An aspartate sits in an exposed loop of the target, near a helical patch of leucines and phenylalanines. The target is the clostridial UPF0122 protein TTE1463, possibly a single domain of it, and a 93-residue minibinder meets it mainly through its second and third helices. All structures and binding effects here are computed and would need testing at the bench.

Target sequence: MEDDFLFMTLLYDFYGALLTDKQREIFEMYYLNDYSLGEISEILDISRQGVYDALKRAEDSLEFYEEKLGLVKKHQEMMKKIEKIKECIKLIKEREKDEEILKIIEDMARELEELNP

Starting binder: SRPLRAYEAAVREHDRVVARILAQIEGKPLGPLYRQQLERISRDAHQIVREARAGPDAPAVQRELRLEYERLQRGIRKLRAFLDRLIRRAAAQ

The two are predicted to dock like this:
């Protein structure tokens, strides 16, 4: 699995609760704690093929949930919009001279930092 | 102990790879979520160092540290592969 393991752990943060207990345990051992398939096989007393199959099913389920629900994609889209608004605020701040307006702009910038530190 | 020193060195290598990944994802839309994942992984590794320093230097602890070392090295290899992918993607733009 040469796939992006960090993206898998990100999917797990969004959807891990929807996995079965067995799938969750095996996924955590492999992706979060870096156990090898052989180590998981020995600890859980199941075949290496059984570990691989459960892990593959967990990965497929996480990808399926993102395909259907799109929560990671929606979060990414929201962050892009926040970054565009931050850029607009930066430009206005550079050109504004009125102290009262600058204070409002600083408050807006602070609000956006709370959404995307 | 020799296993603890090896583990500590691996944690330092892990921290260096993480720092490089953080630099590559700075300002990107999923950057904050990836940072959260990387910080969790780093916190766990540093906790093992703290516990090993505070505890007894017994043969059973040394054996566990060798196992933890092998797991950390696998994690480092995964992070290096991820970093290489980020660098290749940036170079292709």

Each mutant changes the binder, and is built on and compared with the best design so far.

## Mutant 1: Arg71→His

Applied to this binder, Arg71→His is predicted to be very detrimental to binding. Arg71, on helix 3, lies against target Asp34 and Tyr35 and forms a salt bridge with Glu39. The mutant cannot be placed reliably, probably because histidine is too short and too weakly charged to keep that bridge.

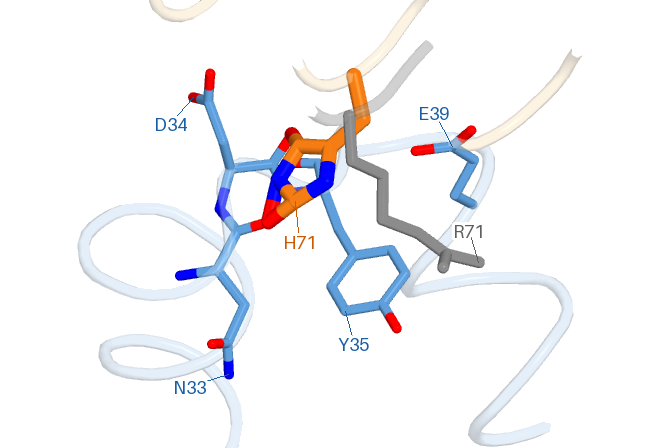
Arg71→His near target Asp34, Tyr35 and Glu39, with the old side chain gray, the new one orange and target residues blue. Dashes in these pictures mark polar contacts in a single prediction; the text follows the consensus of the predictions, so the two can differ.

## Mutant 2: Tyr34→Leu

With Tyr34→Leu, the binder is expected to hold the target far less firmly. The tyrosine, on helix 2, rests against target Leu6. Leucine yields no dependable complex, suggesting that hydrophobic character alone is insufficient here.

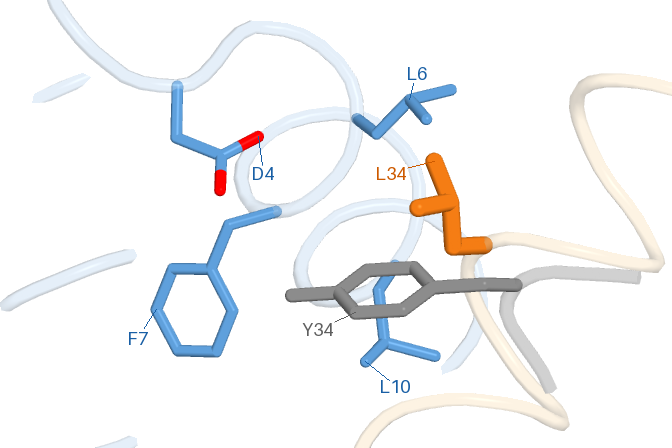
Tyr34→Leu overlaid on the earlier pose, near target Leu6, Phe7 and Leu10.

## Mutant 3: Tyr34→Ile

If the binder acquires Tyr34→Ile, the modelled complex is much less stable. Again the ring against target Leu6 is removed and no clear binding mode emerges. Both aliphatic replacements may lack the reach and broad face of tyrosine.

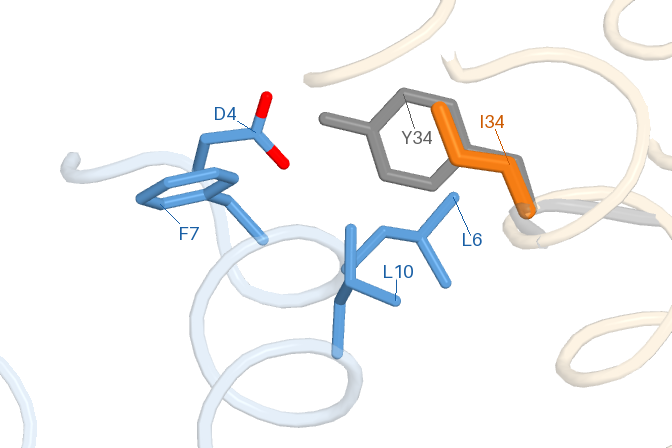
Tyr34→Ile overlaid on the earlier pose, near target Leu6, Phe7 and Leu10.

## Mutant 4: Leu30→Lys

The computed effect of Leu30→Lys on binding is detrimental. Leu30, at the start of helix 2, nestles among target Leu10, Val72 and Gln76. The mutant's placement is uncertain, and a charge probably suits this largely nonpolar spot poorly.

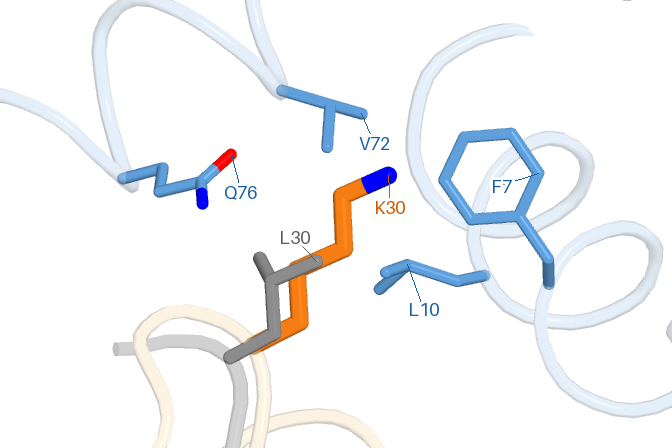
Leu30→Lys overlaid on the earlier pose, near target Leu10, Val72 and Gln76.

## Mutant 5: Arg74→Ala

With Arg74→Ala, predicted affinity falls sharply. From helix 3, Arg74 hydrogen-bonds to the target's Asp34 backbone, touches Ser36 and pairs with Glu39. Alanine can supply neither polar interaction, which may explain why no convincing complex forms.

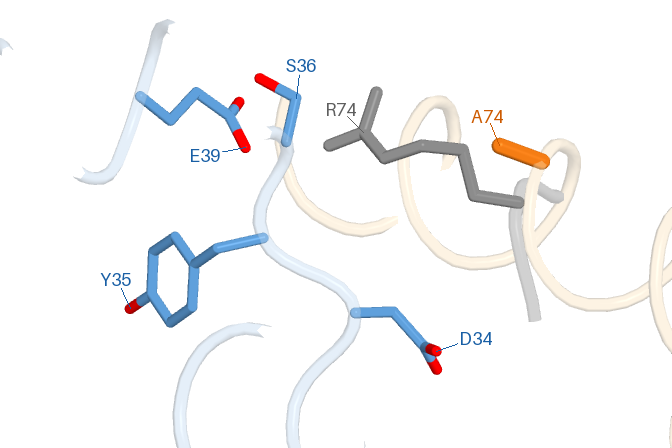
Arg74→Ala overlaid on the earlier pose, near target Asp34, Ser36 and Glu39.

## Mutant 6: Asp44→Arg

In this binder, Asp44→Arg is predicted to be highly beneficial. The aspartate on helix 2 has no lasting target contact, whereas arginine lies against target Asn33 and hydrogen-bonds to it. Binder Ile41 also gains contact with target Phe5. Longer reach and a positive charge near an acidic loop plausibly both help. The change is carried forward.

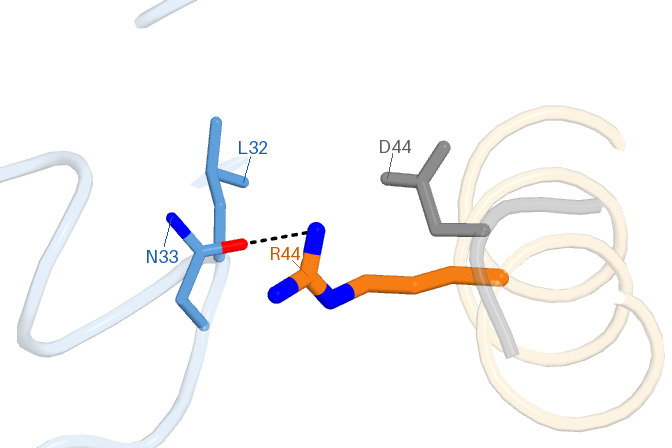
Asp44→Arg beside target Leu32 and Asn33.

## Mutant 7: Leu79→Ile

With Leu79→Ile, the binder is expected to hold the target about as firmly. Either isomer on helix 3 meets target Phe5, and a new hydrogen bond from binder Arg85 to the target's Asp3 backbone brings no evident benefit. Leu79 stays.

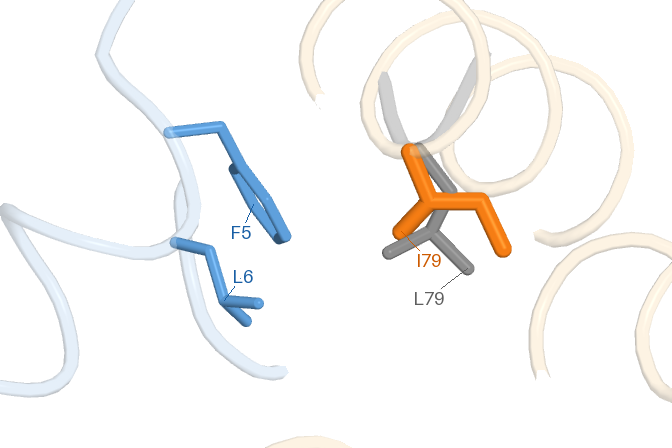
Leu79→Ile beside target Phe5 and Leu6.

## Mutant 8: Gly75→Asp, Lys78→Tyr, Phe82→Ile

If the binder acquires Gly75→Asp, Lys78→Tyr and Phe82→Ile, the modelled complex is far less stable. Along helix 3, Gly75 grazes target Asp34, Lys78 engages target Phe5, Tyr30 and Asp34, and Phe82 covers target Leu6. The mutant has no reliable placement. Adding an acid near target Asp34 while removing a salt bridge to it could be costly, but no change is isolated.

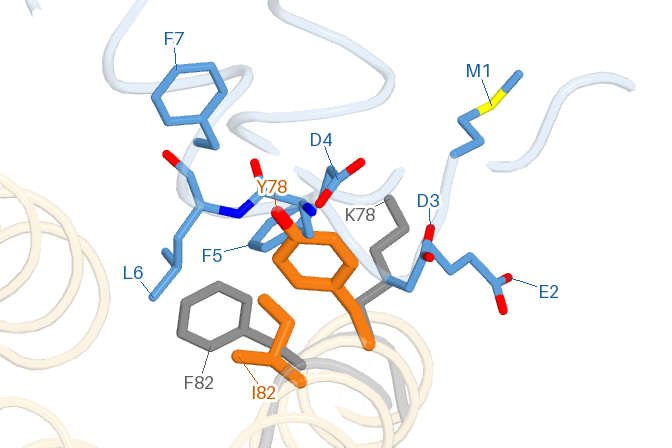
Lys78→Tyr and Phe82→Ile overlaid on the earlier pose, near target Asp4, Phe5 and Leu6.

## Mutant 9: Arg71→Asp

The computed effect of Arg71→Asp is strongly detrimental. An acid replaces a salt-bridge partner of target Glu39, and the binding mode becomes uncertain. As with histidine, the result suggests a need for a long, positive side chain.

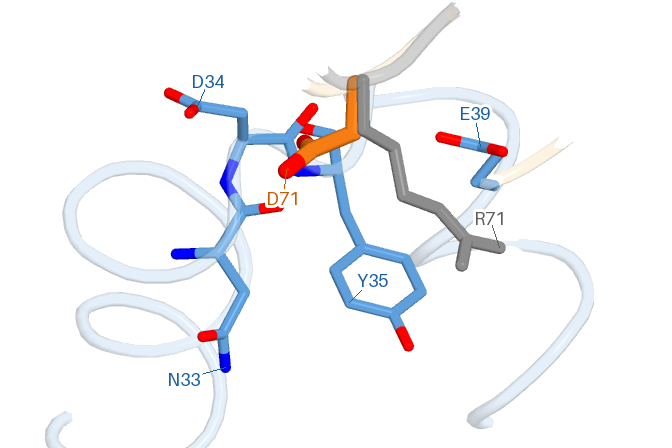
Arg71→Asp overlaid on the earlier pose, near target Asp34, Tyr35 and Glu39.

## Mutant 10: Lys78→Arg

With Lys78→Arg, predicted affinity stays about where it was. Arginine keeps lysine's target contacts: packing against Phe5, a hydrogen bond to the Tyr30 backbone and a salt bridge with Asp34. Extra packing and hydrogen bonding with Tyr30 bring no clear gain, so lysine stays.

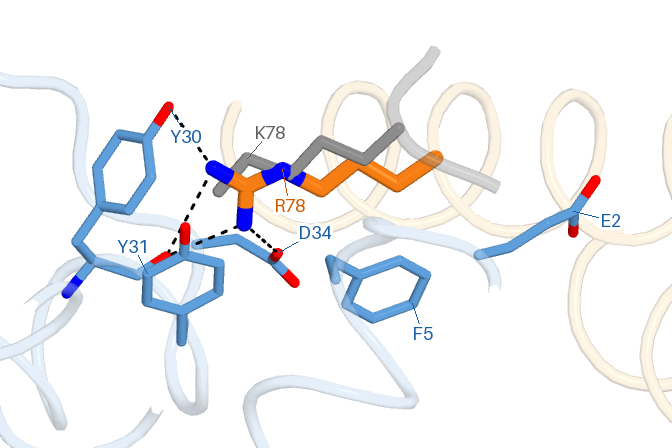
Lys78→Arg beside target Phe5, Tyr30 and Asp34.

## Mutant 11: Leu38→Phe

Applied to this binder, Leu38→Phe is predicted to harm binding. Both residues reach target Leu6 from helix 2, and binder Gln37 gains a hydrogen bond to the target's Thr9 backbone. However, binder Ile41 loses target Phe5, and binder Arg44 loses target Asn33. The larger ring may nudge the helix away.

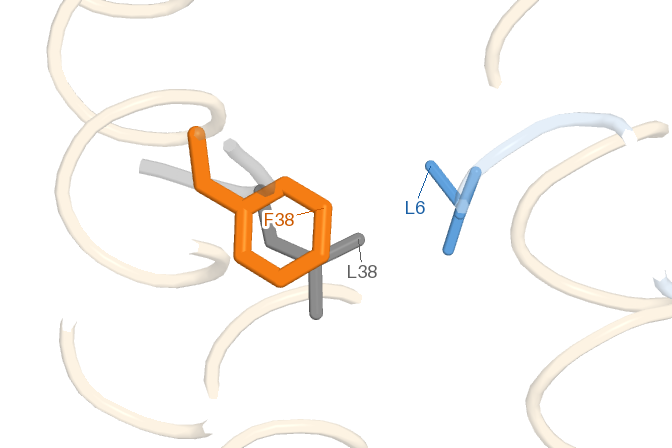
Leu38→Phe beside target Leu6.

## Mutant 12: Leu38→Val, Lys78→Phe, Leu79→Ala

With Leu38→Val, Lys78→Phe and Leu79→Ala, the binder is expected to hold the target far less firmly. The changes shrink the side chains on target Leu6 and Phe5 at positions 38 and 79, and remove lysine's bridge to target Asp34. No trustworthy complex results, and their shares of the loss cannot be separated.

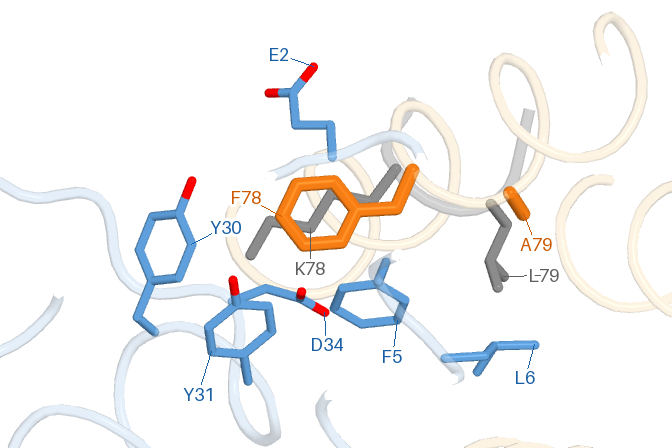
Lys78→Phe and Leu79→Ala overlaid on the earlier pose, near target Phe5, Tyr30 and Asp34.

## Mutant 13: Gln37→Ile, Lys78→Arg, Arg89→Glu

If the binder acquires Gln37→Ile, Lys78→Arg and Arg89→Glu, the modelled complex is more stable. On helix 2, Ile37 keeps contact with target Thr9 and trades a hydrogen bond to target Asp13 for packing against Leu10. Arg78 again adds contacts with target Tyr30, while position 89 on helix 3 has no steady partner either way. Binder Arg85 switches its salt bridge from target Asp3 to Asp4, and binder Ile41 slips off target Phe5.

Lys78→Arg alone appears neutral, so the gain may come from the other changes or the combination. All three are carried forward.

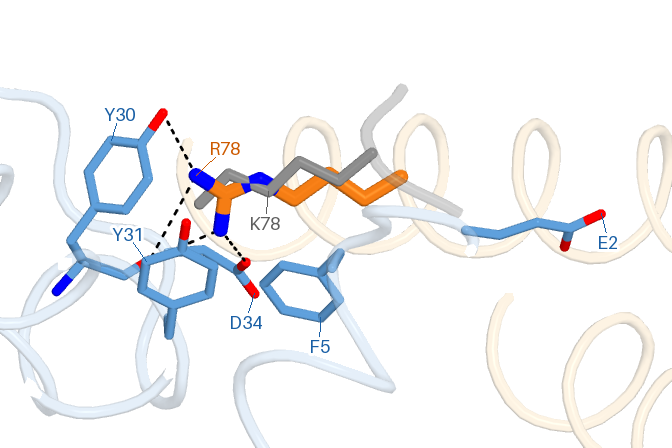
Lys78→Arg beside target Phe5, Tyr30 and Asp34.

## Mutant 14: Leu33→Arg

The computed effect of Leu33→Arg is roughly neutral. On helix 2, arginine still lies against target Leu10 and Phe14, loses His75 and pairs with Asp13. Binder Arg40 moves from target Asp13 to Glu28, so the exchanges may cancel. Leu33 stays.

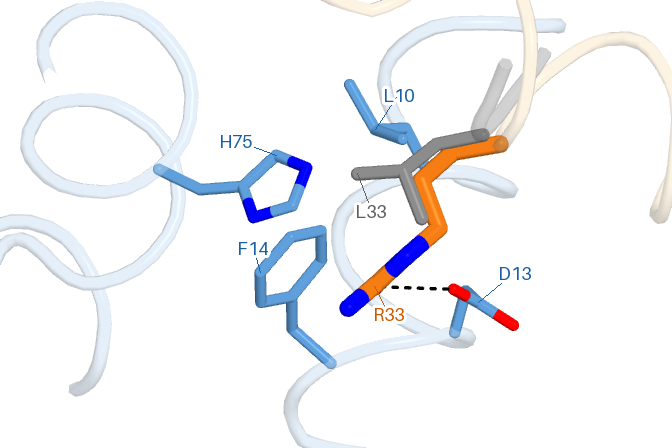
Leu33→Arg beside target Leu10, Asp13, Phe14 and His75.

## Mutant 15: Ile41→Arg

With Ile41→Arg, predicted affinity rises. Isoleucine on helix 2 only brushes target Leu32. Arginine lies against target Phe5, hydrogen-bonds to the backbones of Tyr31 and Leu32, and pairs with Asp34. Its long stem and charged tip seem well matched to this boundary between nonpolar and acidic surfaces. The change is carried forward.

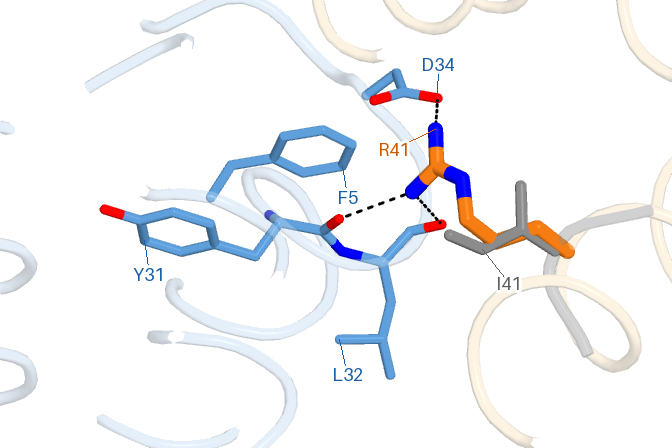
Ile41→Arg beside target Phe5, Tyr31, Leu32 and Asp34.

## Mutant 16: Arg78→Gln

In this binder, Arg78→Gln is predicted to be about neutral. Glutamine keeps target Phe5 but gives up Tyr30 and Asp34. Binder Arg41 and Leu79 also lose target Phe5, and Arg41 loses its bond to target Leu32. The contacts do not explain why this costs so little. Arg78 stays.

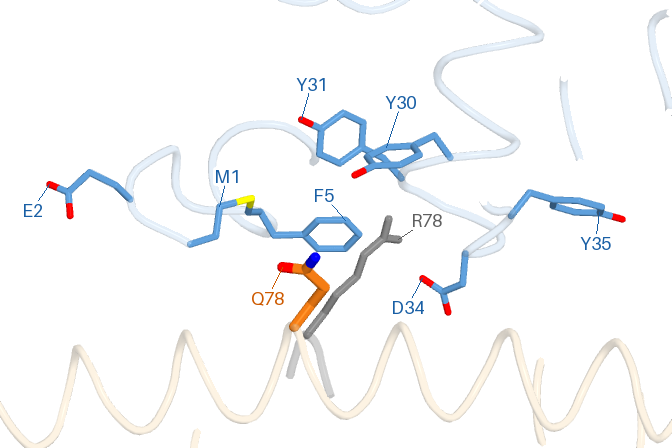
Arg78→Gln beside target Phe5, Tyr30 and Asp34.

## Mutant 17: Arg85→Asn

With Arg85→Asn, the binder is expected to hold the target about as firmly. Arginine on helix 3 hydrogen-bonds to the backbone of target Asp3, a residue asparagine scarcely reaches. This peripheral bond seems dispensable, though Arg85 is retained.

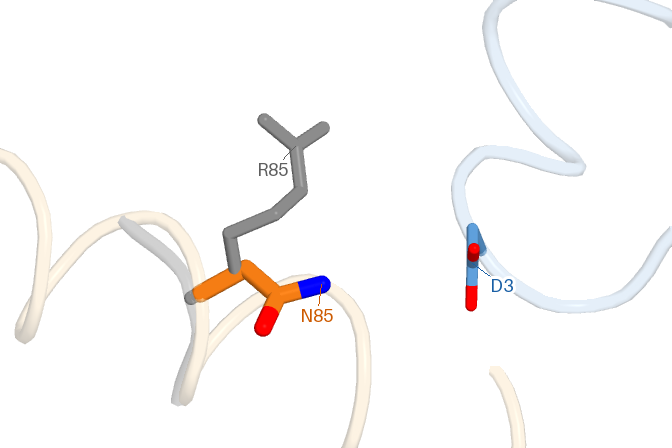
Arg85→Asn beside target Asp3.

## Mutant 18: Arg41→Gln

If the binder acquires Arg41→Gln, the modelled complex is less stable. Glutamine only skims target Phe5, losing the backbone bonds and the bridge to target Asp34, while binder Pro29 loses target Lys80. Like isoleucine, it apparently lacks the necessary reach and charge.

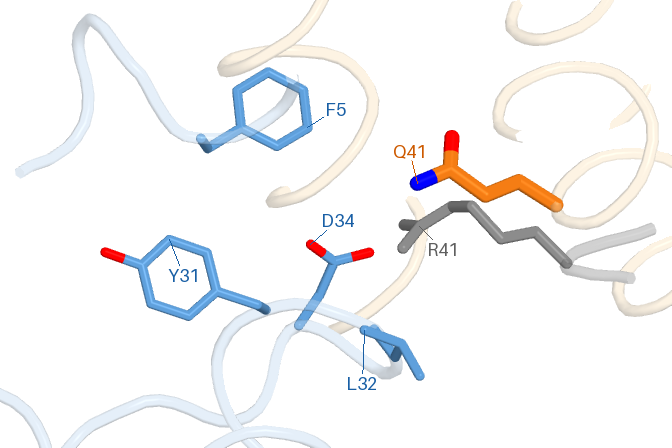
Arg41→Gln beside target Phe5, Tyr31, Leu32 and Asp34.

## The best design and what the target wants

The best design is mutant 15, carrying Gln37→Ile, Ile41→Arg, Asp44→Arg, Lys78→Arg and Arg89→Glu. It is predicted to bind far better than the start, with a confidently modelled interface.

Final binder: SRPLRAYEAAVREHDRVVARILAQIEGKPLGPLYRQILERRSRRAHQIVREARAGPDAPAVQRELRLEYERLQRGIRRLRAFLDRLIREAAAQ

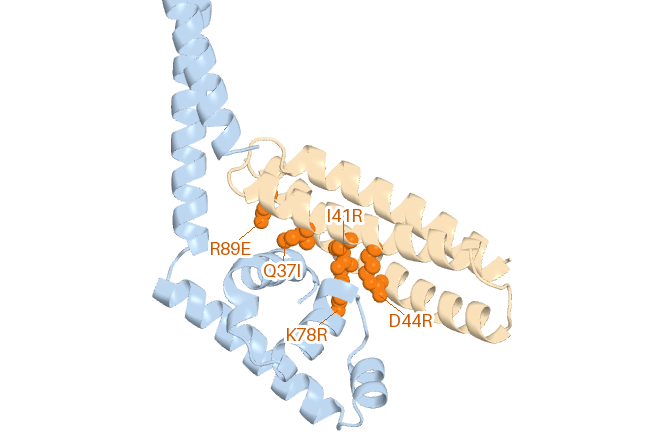
The final complex, with the target pale blue, the binder pale orange and side chains that differ from the start as orange spheres.

The predictions favor arginines at binder positions 41, 44, 71 and 74, around the target stretch from Tyr31 to Glu39. Against the target's hydrophobic patch, they favor binder Leu30, Tyr34 and Leu38, with leucine or isoleucine at 79. Binder Ile37 and Phe82 also cover this patch, though neither is tested alone. Positions 33, 78 and 85 tolerate the single changes tried.

They disfavor shorter, neutral or acidic replacements for the four arginines, lysine at 30, aliphatic residues at 34 and a bulky ring at 38. Aromatic residues at 78 remain doubtful, appearing only in combinations predicted to bind much more weakly.